The site on this target, the Disease resistance R13L4/SHOC-2-like LRR domain-containing protein from Amphimedon queenslandica, poses a mixed chemical problem. An exposed strand edge offers backbone hydrogen bonds, with acidic side chains along it and hydrophobic ones nearby, and a 66-residue minibinder has to accommodate them all. All structures and outcomes here come from computation, with no experimental measurement.

Target sequence: MVYCMVQYNELRCLPNNVIKLDKLSKIFASYNKLQCLPVDIGQLTNLQYLNISHNSLTVLPHSITSLSHLEELDVSGNSLGALPDGLERLTVLRTFNLSENRLNKIPPNLGEMRNLTKLSLSENKLKALPPLVGLERITEIDLSQNQLNEFPIIRPGKTLK

Starting binder: MPKDYRAILIRDDGSPVIISFRADDREDARRMARIQADAGNDVYVFETETGELILAAEAPRRRRRR

Predicted complex (target, then binder):
């Protein structure tokens, strides 16, 4: 297990050579001043945990969808206005924290992330959500502090174990 | 005044889902959550501040419809 622990600093970027540390399993970079992630962050194919909460991100690079072993993604407390296409490629993601951003829409393919158990969308600008019937393992959704007046239907589906 | 609510959905296999949300008043919170019962979940809604149960709605029986 190889970790990168740089939280609670003043970083404005991660060094581009971080993508060469292909054994990294966890990155802890919360509470910095990151304005972007490396465009090729998806080369960290062993990454299981990425915490970049409480930074200054406005976008996520598309290559984040190539993190095929990612189990937890925390991007809360940033300035994200949109999400990349292809998030359903994060097939083993269980925990996705998008709270405290500037999202006004959620891409429909988020409802295809079948292994999600926890989804936080609190403190955004959402007025509607796409269908989430495909979240078969979901146990917790936080939609508080948005502008919603309707929920998406949660399928009364299968036992999740 | 908008308030916080917590909906507990019970799927037909017994597994729970917790949804935290904000609504303008109790009637809005009931309206927002009741669609889950129509979709086949049992639904229990609590007002977060008081802990008061404000909705208990069980999914319609499906076997009676032929």
């Amino acid at each position: 297990m190889v970790y990168c622990m740089v939280q609670y600093n003043e970083l404005r970027c991660l060094p581009n050579n971080v993508i060469k540390l292909d054994k990294l399993s966890k990155i802890f970079a919360s509470y910095n001043k990151l304005q972007c992630l490396p465009v090729d962050i998806g080369q960290l194919t062993n990454l299981q945990y990425l915490n970049i909460s409480h930074n200054s991100l406005t976008v996520l690079p598309h290559s984040i969808t190539s993190l095929s072993h990612l189990e937890e993604l925390d991007v809360s407390g940033n300035s994200l206005g949109a999400l990349p296409d292809g998030l359903e490629r994060l097939t083993v993601l269980r925990t996705f924290n998008l709270s405290e951003n500037r999202l006004n829409k959620i891409p429909p393919n988020l409802g295809e992330m079948r292994n999600l158990t926890k989804l936080s969308l609190s403190e955004n600008k959402l007025k509607a959500l796409p269908p989430l019937v495909g979240l078969e393992r979901i146990t917790e959704i936080d939609l508080s502090q948005n502008q919603l007046n309707e929920f998406p239907i949660i399928r009364p589906g299968k036992t999740l174990k | 005044m908008p308030k916080d609510y917590r909906a507990i959905l019970i799927r037909d296999d017994g597994s729970p889902v917790i949804i935290s949300f904000r609504a303008d008043d109790r009637e809005d919170a009931r309206r927002m959550a009741r669609i889950q019962a129509d979709a086949g979940n049992d639904v229990y809604v609590f007002e977060t501040e008081t802990g008061e149960l404000i909705l208990a709605a069980e999914a319609p029986r499906r076997r009676r419809r032929r």

Residues numbered above 66 are the target's, and all others named are the binder's. The binder's second strand pairs with the target from Thr139 to Ser144, while its first helix lies along Asn149 to Ile154. Each design is made from, and compared with, the best so far, which I call the reference.

We begin with A33Y/N41D. Ala33, in the helix, grazes the target's Phe151, while the loop residue Asn41 hydrogen-bonds to the Ile154 backbone and rests against Pro156. The predicted interaction suffers badly, and no reliable binding arrangement emerges. Tyrosine may be too bulky, or aspartate may miss the hydrogen bond that the amide can donate.

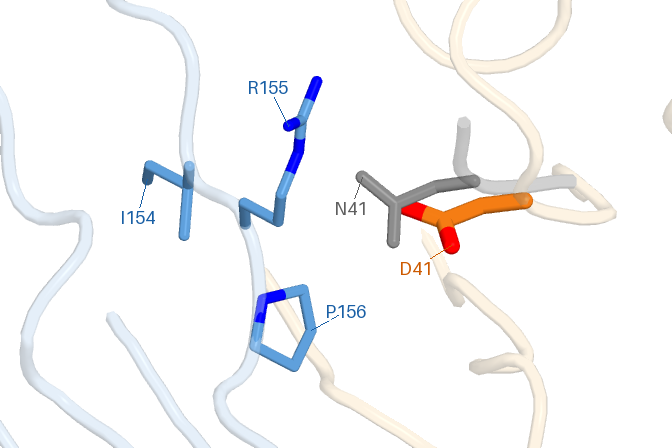
N41D beside the target's Ile154, Arg155 and Pro156, with the old side chain gray, the new one orange and target residues blue. In every panel, a dashed line is a polar contact in that particular model; a bond that most other predictions lack is treated as absent in the text.

F21W enlarges a second-strand ring that lies against Phe151. Compared with the reference, it ranks lower for predicted binding. Trp21 also reaches Leu143 and Arg31 gains a salt bridge to Glu150, but Ile19 loses Leu143. The indole may be displacing a useful neighbor.

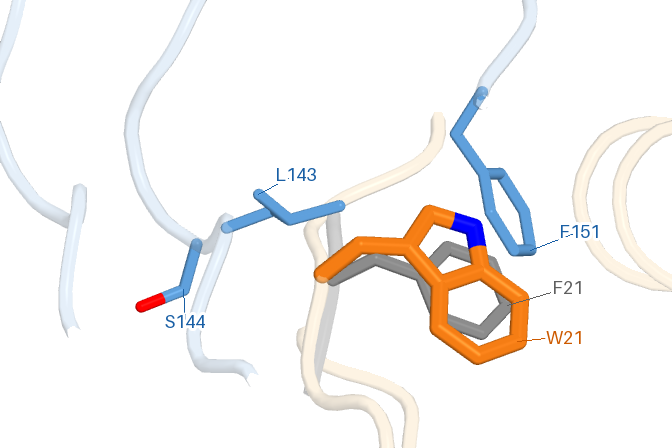
F21W with the target's Leu143, Ser144 and Phe151.

D12I/F21M replaces the same ring, along with a loop aspartate that touches Pro156. Binding would probably be compromised. Ile12 adds a backbone hydrogen bond to Pro156, and Met21 spreads across Leu148, Glu150 and Phe151. A flexible chain may replace a flat ring poorly, though either substitution could be responsible.

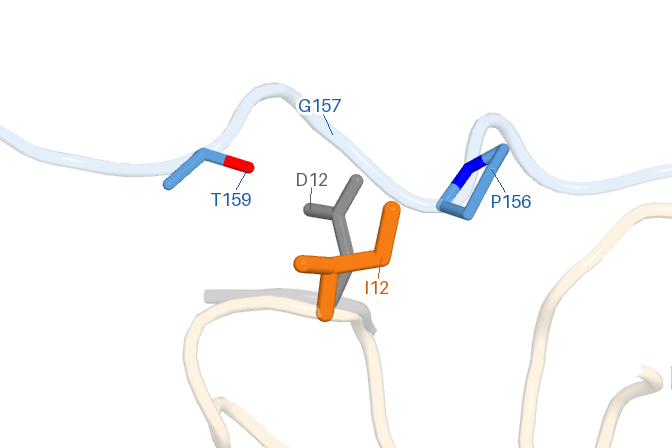
D12I with the target's Pro156, Gly157 and Thr159.

In L9F/Q36W, first-strand Leu9 starts out against Ile154, and Gln36 in the helix hydrogen-bonds to the backbone of Pro152 and Ile154. I read the prediction as a large loss for binding. The complex cannot be modelled with confidence, perhaps because the added rings crowd this stretch of the target.

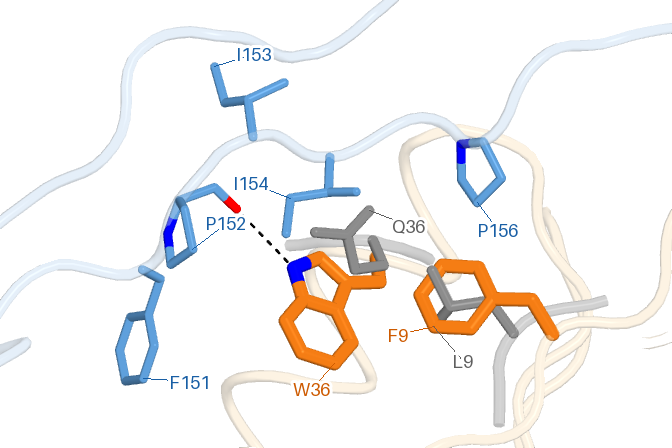
Q36W and L9F with the target's Phe151 through Ile154 and Pro156.

F21A/N41D removes the ring facing Phe151 and the amide that bonds to Ile154. The computed effect on binding is strongly unfavorable, again without a dependable pose. Both designs carrying Asp41 fare this way, which casts suspicion on it, but stripping position 21 could be damaging enough.

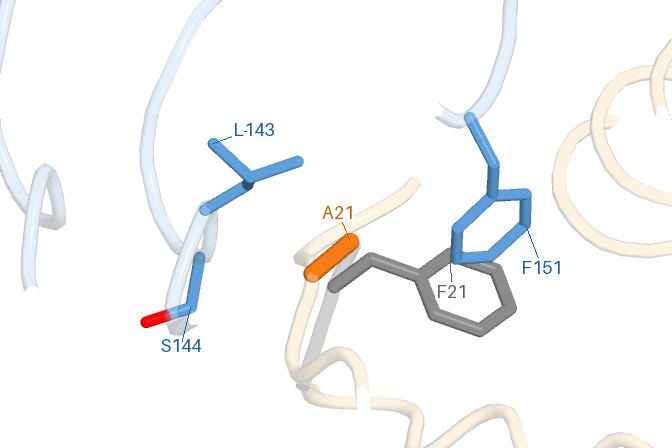
F21A with the target's Leu143, Ser144 and Phe151.

D12E/S20Y/N41F alters both loop residues near Pro156, plus Ser20, which pairs with the target's backbone and touches Asp142. The modelled interaction benefits, and this becomes the reference. Tyr20 keeps the pairing and extends over Glu140, Phe41 covers Ile154, Arg155 and Pro156, and Glu12 bonds to Pro156 backbone to backbone. Broader surface coverage plausibly outweighs the hydrogen bonds lost to Ile154 and Glu136, though no one substitution can take the credit.

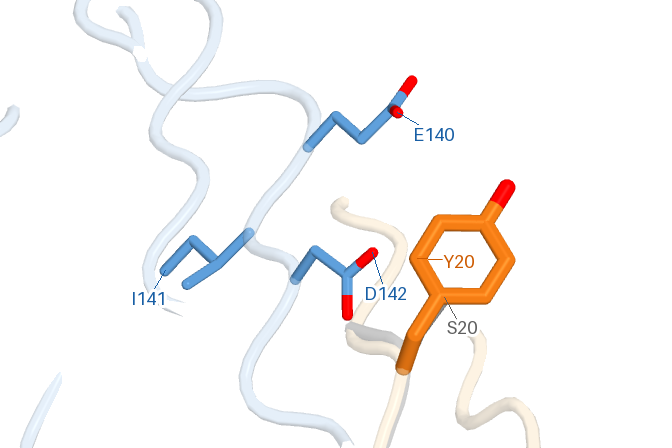
S20Y with the target's Glu140, Ile141 and Asp142.

F21Y/A39Q adds a hydroxyl to the ring against Phe151 and lengthens a helix residue that only brushes Pro156. It ranks above the reference for predicted binding, and both substitutions are carried forward. Each position keeps the same partner, while Gln36 loses its bond to Pro152 and Phe41 loses Arg155, so the contacts do not explain the gain.

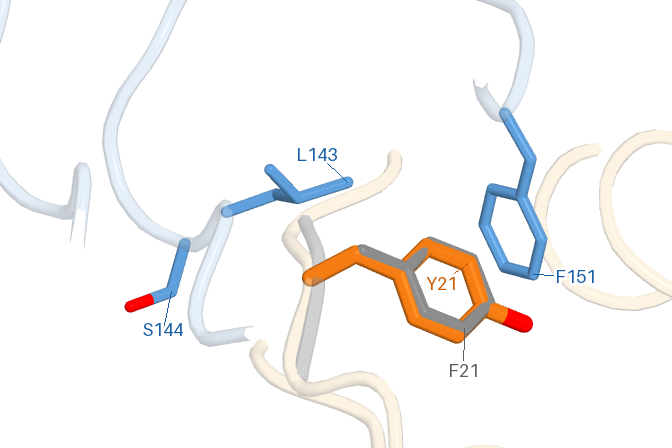
F21Y with the target's Leu143, Ser144 and Phe151.

Next comes R11L/I19F/R31L. Arg11 hydrogen-bonds to the backbone of Ile138 and Arg155, Arg31 does the same at Asn149, and Ile19 nestles among Leu143, Phe151 and Ile154. Binding would probably be much weaker. Phe19 touches more of the target, but Leu11 merely leans on Arg155 and Leu31 makes no lasting contact. Losing the arginines' hydrogen bonds is a likely cost, and the new ring may also fit poorly.

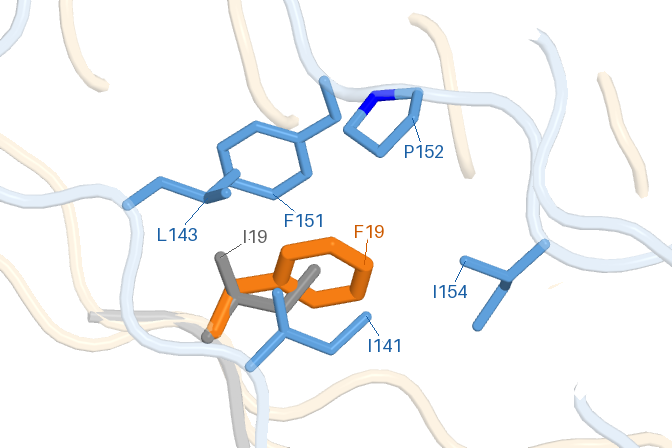
I19F with the target's Ile141, Leu143, Phe151, Pro152 and Ile154.

P16F/R31Q/M32Q changes a proline at the fringe of Ile138 and Thr139, the arginine bonded to Asn149, and a methionine spanning Asn149 to Phe151. As I read the model, binding takes a heavy loss. Phe16 stays peripheral, Gln31 disengages, Gln32 gives up Glu150, and Arg11 loses its bond to Ile138. The helix seems to have a looser hold.

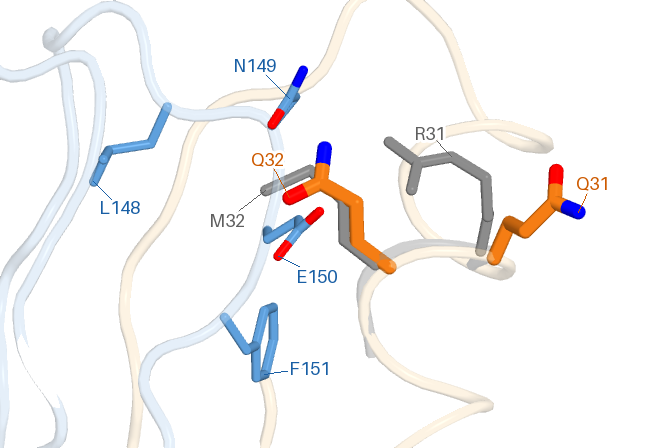
M32Q and R31Q with the target's Leu148 through Phe151.

I19L/Y20R reshapes the residue among Leu143, Phe151 and Ile154 and replaces the ring over Glu140 and Asp142. The predicted effect on binding is very unfavorable. Arg20 forms a salt bridge with Glu140, but Leu19 trades Ile154 for Ile141, and Ala7 and Arg11 lose contacts. An exposed charge pair probably cannot repay the disturbed packing.

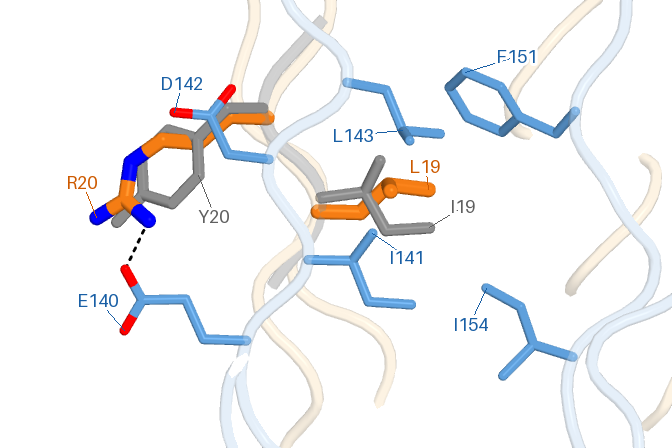
Y20R and I19L with the target's Glu140 through Leu143, Phe151 and Ile154.

V45A trims a third-strand residue that has no persistent contact with the target. The computed interaction suffers. Ala45 makes no contact either, but Ala33 loses Phe151, suggesting that the valine helps support the helix from within the binder.

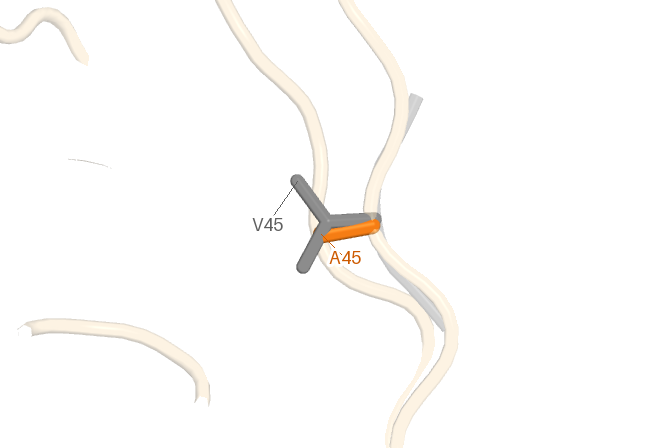
V45A, with no target residue near enough to be drawn.

R22T shortens a second-strand residue lying against Gln145. It outranks the reference for predicted binding and takes its place. Thr22 hydrogen-bonds to the Gln145 backbone, probably extending the polar seam between the strands. Threonine's preference for strands may help too.

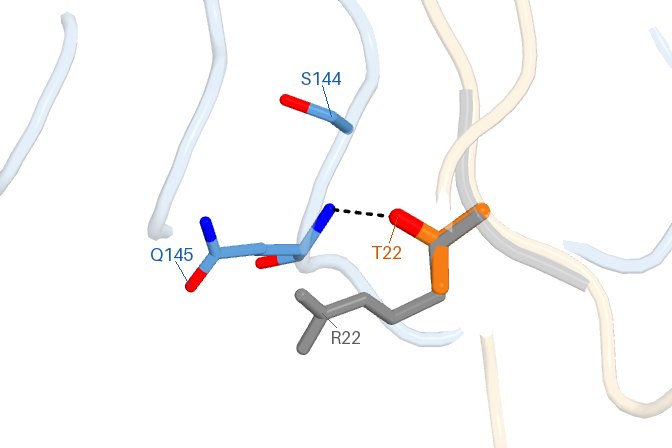
R22T with the target's Ser144 and Gln145.

In P16E/I19L/Q36Y, Pro16 begins at the fringe, Ile19 against Leu143 and Phe151, and Gln36 now against Phe151. Binding would likely be poorer. Leu19 adds Ile141, and Tyr36 reaches Ile154 and bonds to the Pro152 backbone. However, Ala7 loses Phe151, Arg11 its bond to Ile138, and Met32 loses Glu150, so the new contacts seem to come at their neighbors' expense.

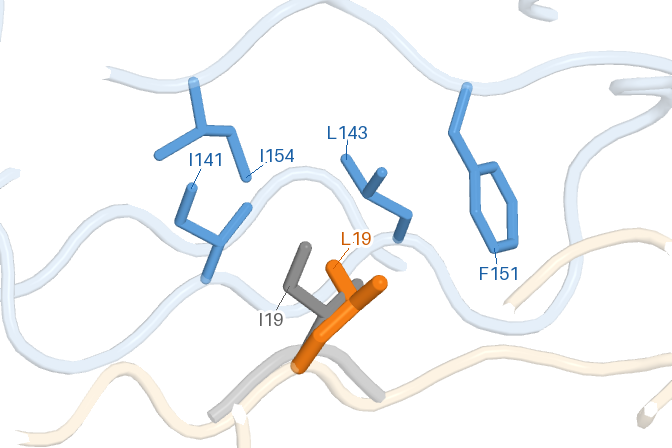
I19L with the target's Ile141, Leu143, Phe151 and Ile154.

I19W alone tests the position against Leu143 and Phe151. I take the result as a large loss in predicted binding. Trp19 additionally reaches Ile141, Pro152 and Ile154, while Val17 loses Ile138 and Ala33 loses Phe151. Since designs with leucine or phenylalanine here also rank lower, I infer that isoleucine's particular shape matters more than hydrophobic bulk.

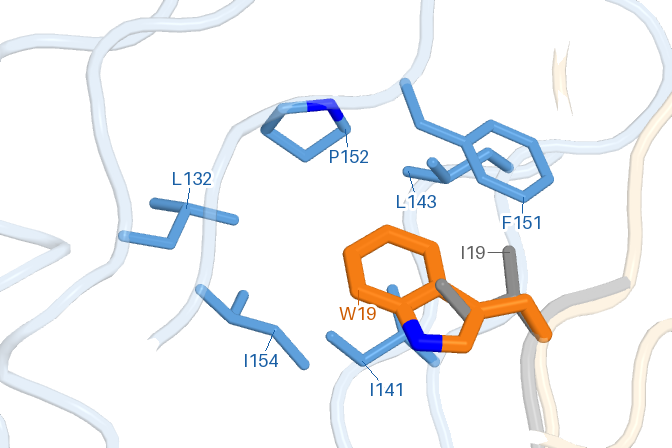
I19W with the target's Leu132, Ile141, Leu143, Phe151, Pro152 and Ile154.

V17I/I19L/Q36Y enlarges the valine against Ile138 and alters two residues touching Phe151. The modelled effect on binding is unfavorable. Ile17 gains Pro156, but positions 7, 19 and 36 all leave Phe151, and Arg31 and Met32 let go of Asn149. That retreat probably accounts for the decline.

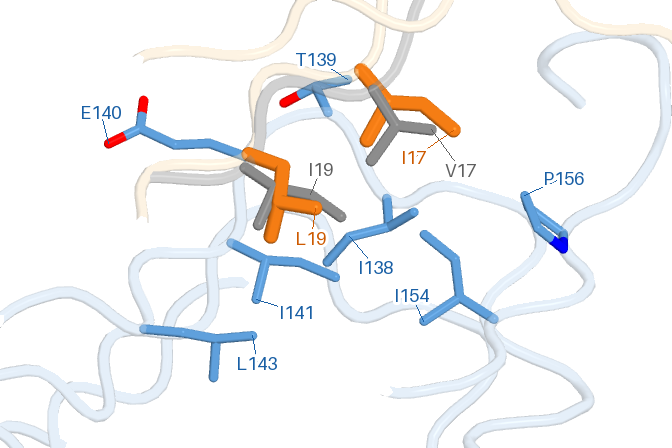
V17I and I19L with the target's Ile138 through Ile141, Leu143, Ile154 and Pro156.

Y20R/M32L replaces the tyrosine over Glu140 and Asp142 and the methionine along Asn149 to Phe151. The predicted interaction weakens. Leu32 keeps the same partners, while Arg20 forms a salt bridge to Asp142 and leaves Glu140 uncovered. Charge complementarity again appears to be a poor trade for the ring, although Leu32 may contribute.

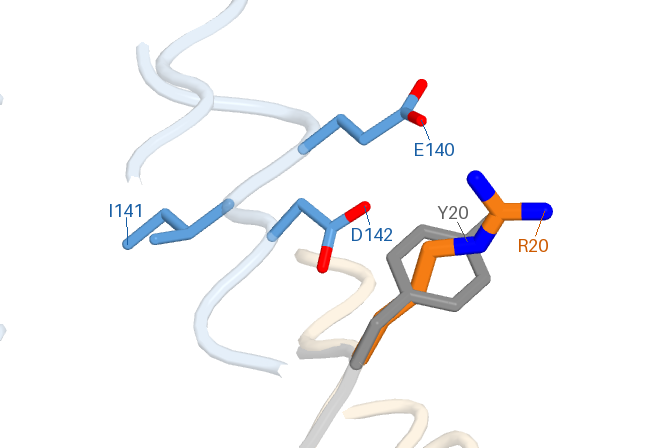
Y20R with the target's Glu140, Ile141 and Asp142.

P16E by itself replaces the proline that skims Ile138 and Thr139. It ranks about level with the reference for predicted binding and is not kept. Glu16 is just as peripheral, so the earlier decline with P16E/I19L/Q36Y probably comes from the other two substitutions.

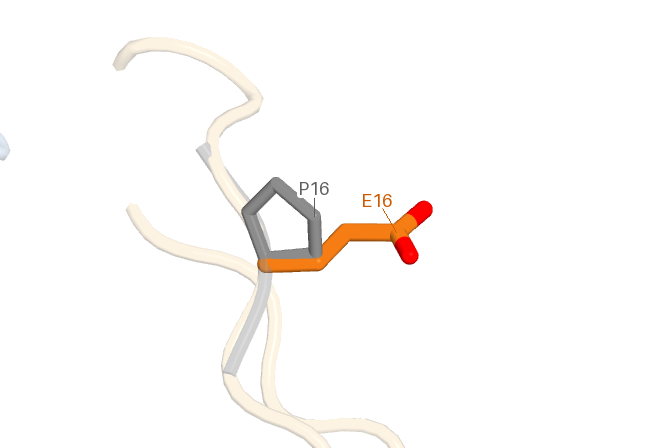
P16E, with no target residue near enough to be drawn.

P16E/V17I/Y20L combines that substitution with changes to the valine against Ile138 and the tyrosine over Glu140 and Asp142. Binding would probably be compromised. Glu16 and Ile17 add no partners, and Leu20 keeps the backbone pairing and Asp142 but misses Glu140. The lost ring is my main suspect, though Ile17 is never tested alone.

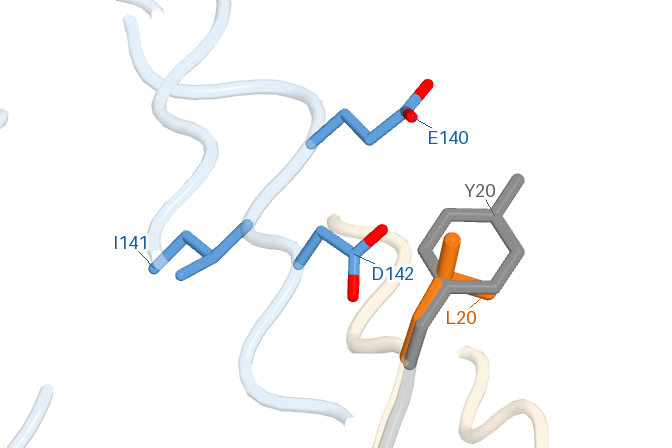
Y20L with the target's Glu140, Ile141 and Asp142.

The best design overall is the reference established by R22T, which carries D12E/S20Y/F21Y/R22T/A39Q/N41F. Its interface is confidently modelled, and its predicted binding ranks far above that of the start.

Final binder: MPKDYRAILIREDGSPVIIYYTADDREDARRMARIQADQGFDVYVFETETGELILAAEAPRRRRRR

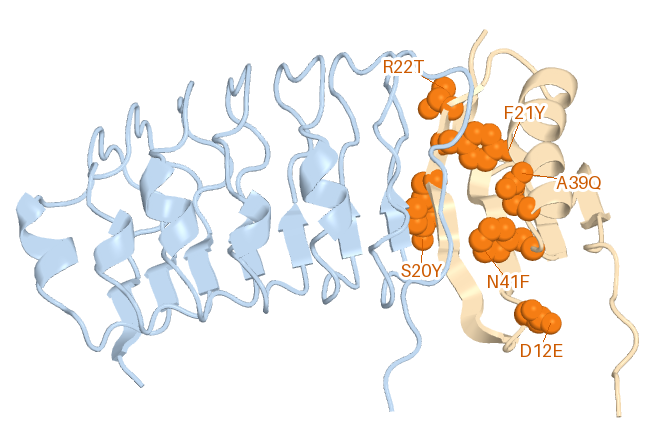
The final complex, with the target pale blue, the binder pale orange and side chains that differ from the start as orange spheres.

The predictions favor a binder that pairs with the target's strand edge through the backbone of Ile18 and Tyr20, with a short polar threonine at 22 bonding to Gln145. They favor tyrosine at 20 over Glu140 and Asp142, isoleucine at 19 against Leu143 and Phe151, and a single aromatic ring at 21. Ala7, Met32, Ala33 and Gln36 complete the surroundings of Phe151, apparently supported by Val45. On the flanks, the preferred designs keep arginines at 11 and 31 to bond with the target's backbone, and phenylalanine at 41 against Ile154 and Arg155, while position 16 tolerates glutamate.

The predictions argue against tryptophan at 19 or 21 and alanine at 45. Less certainly, since these appear only in combinations, they disfavor leucine at 19, arginine at 20, large rings at 36 and aspartate at 41. Extra contacts or salt bridges that unsettle the existing fit are not expected to improve binding.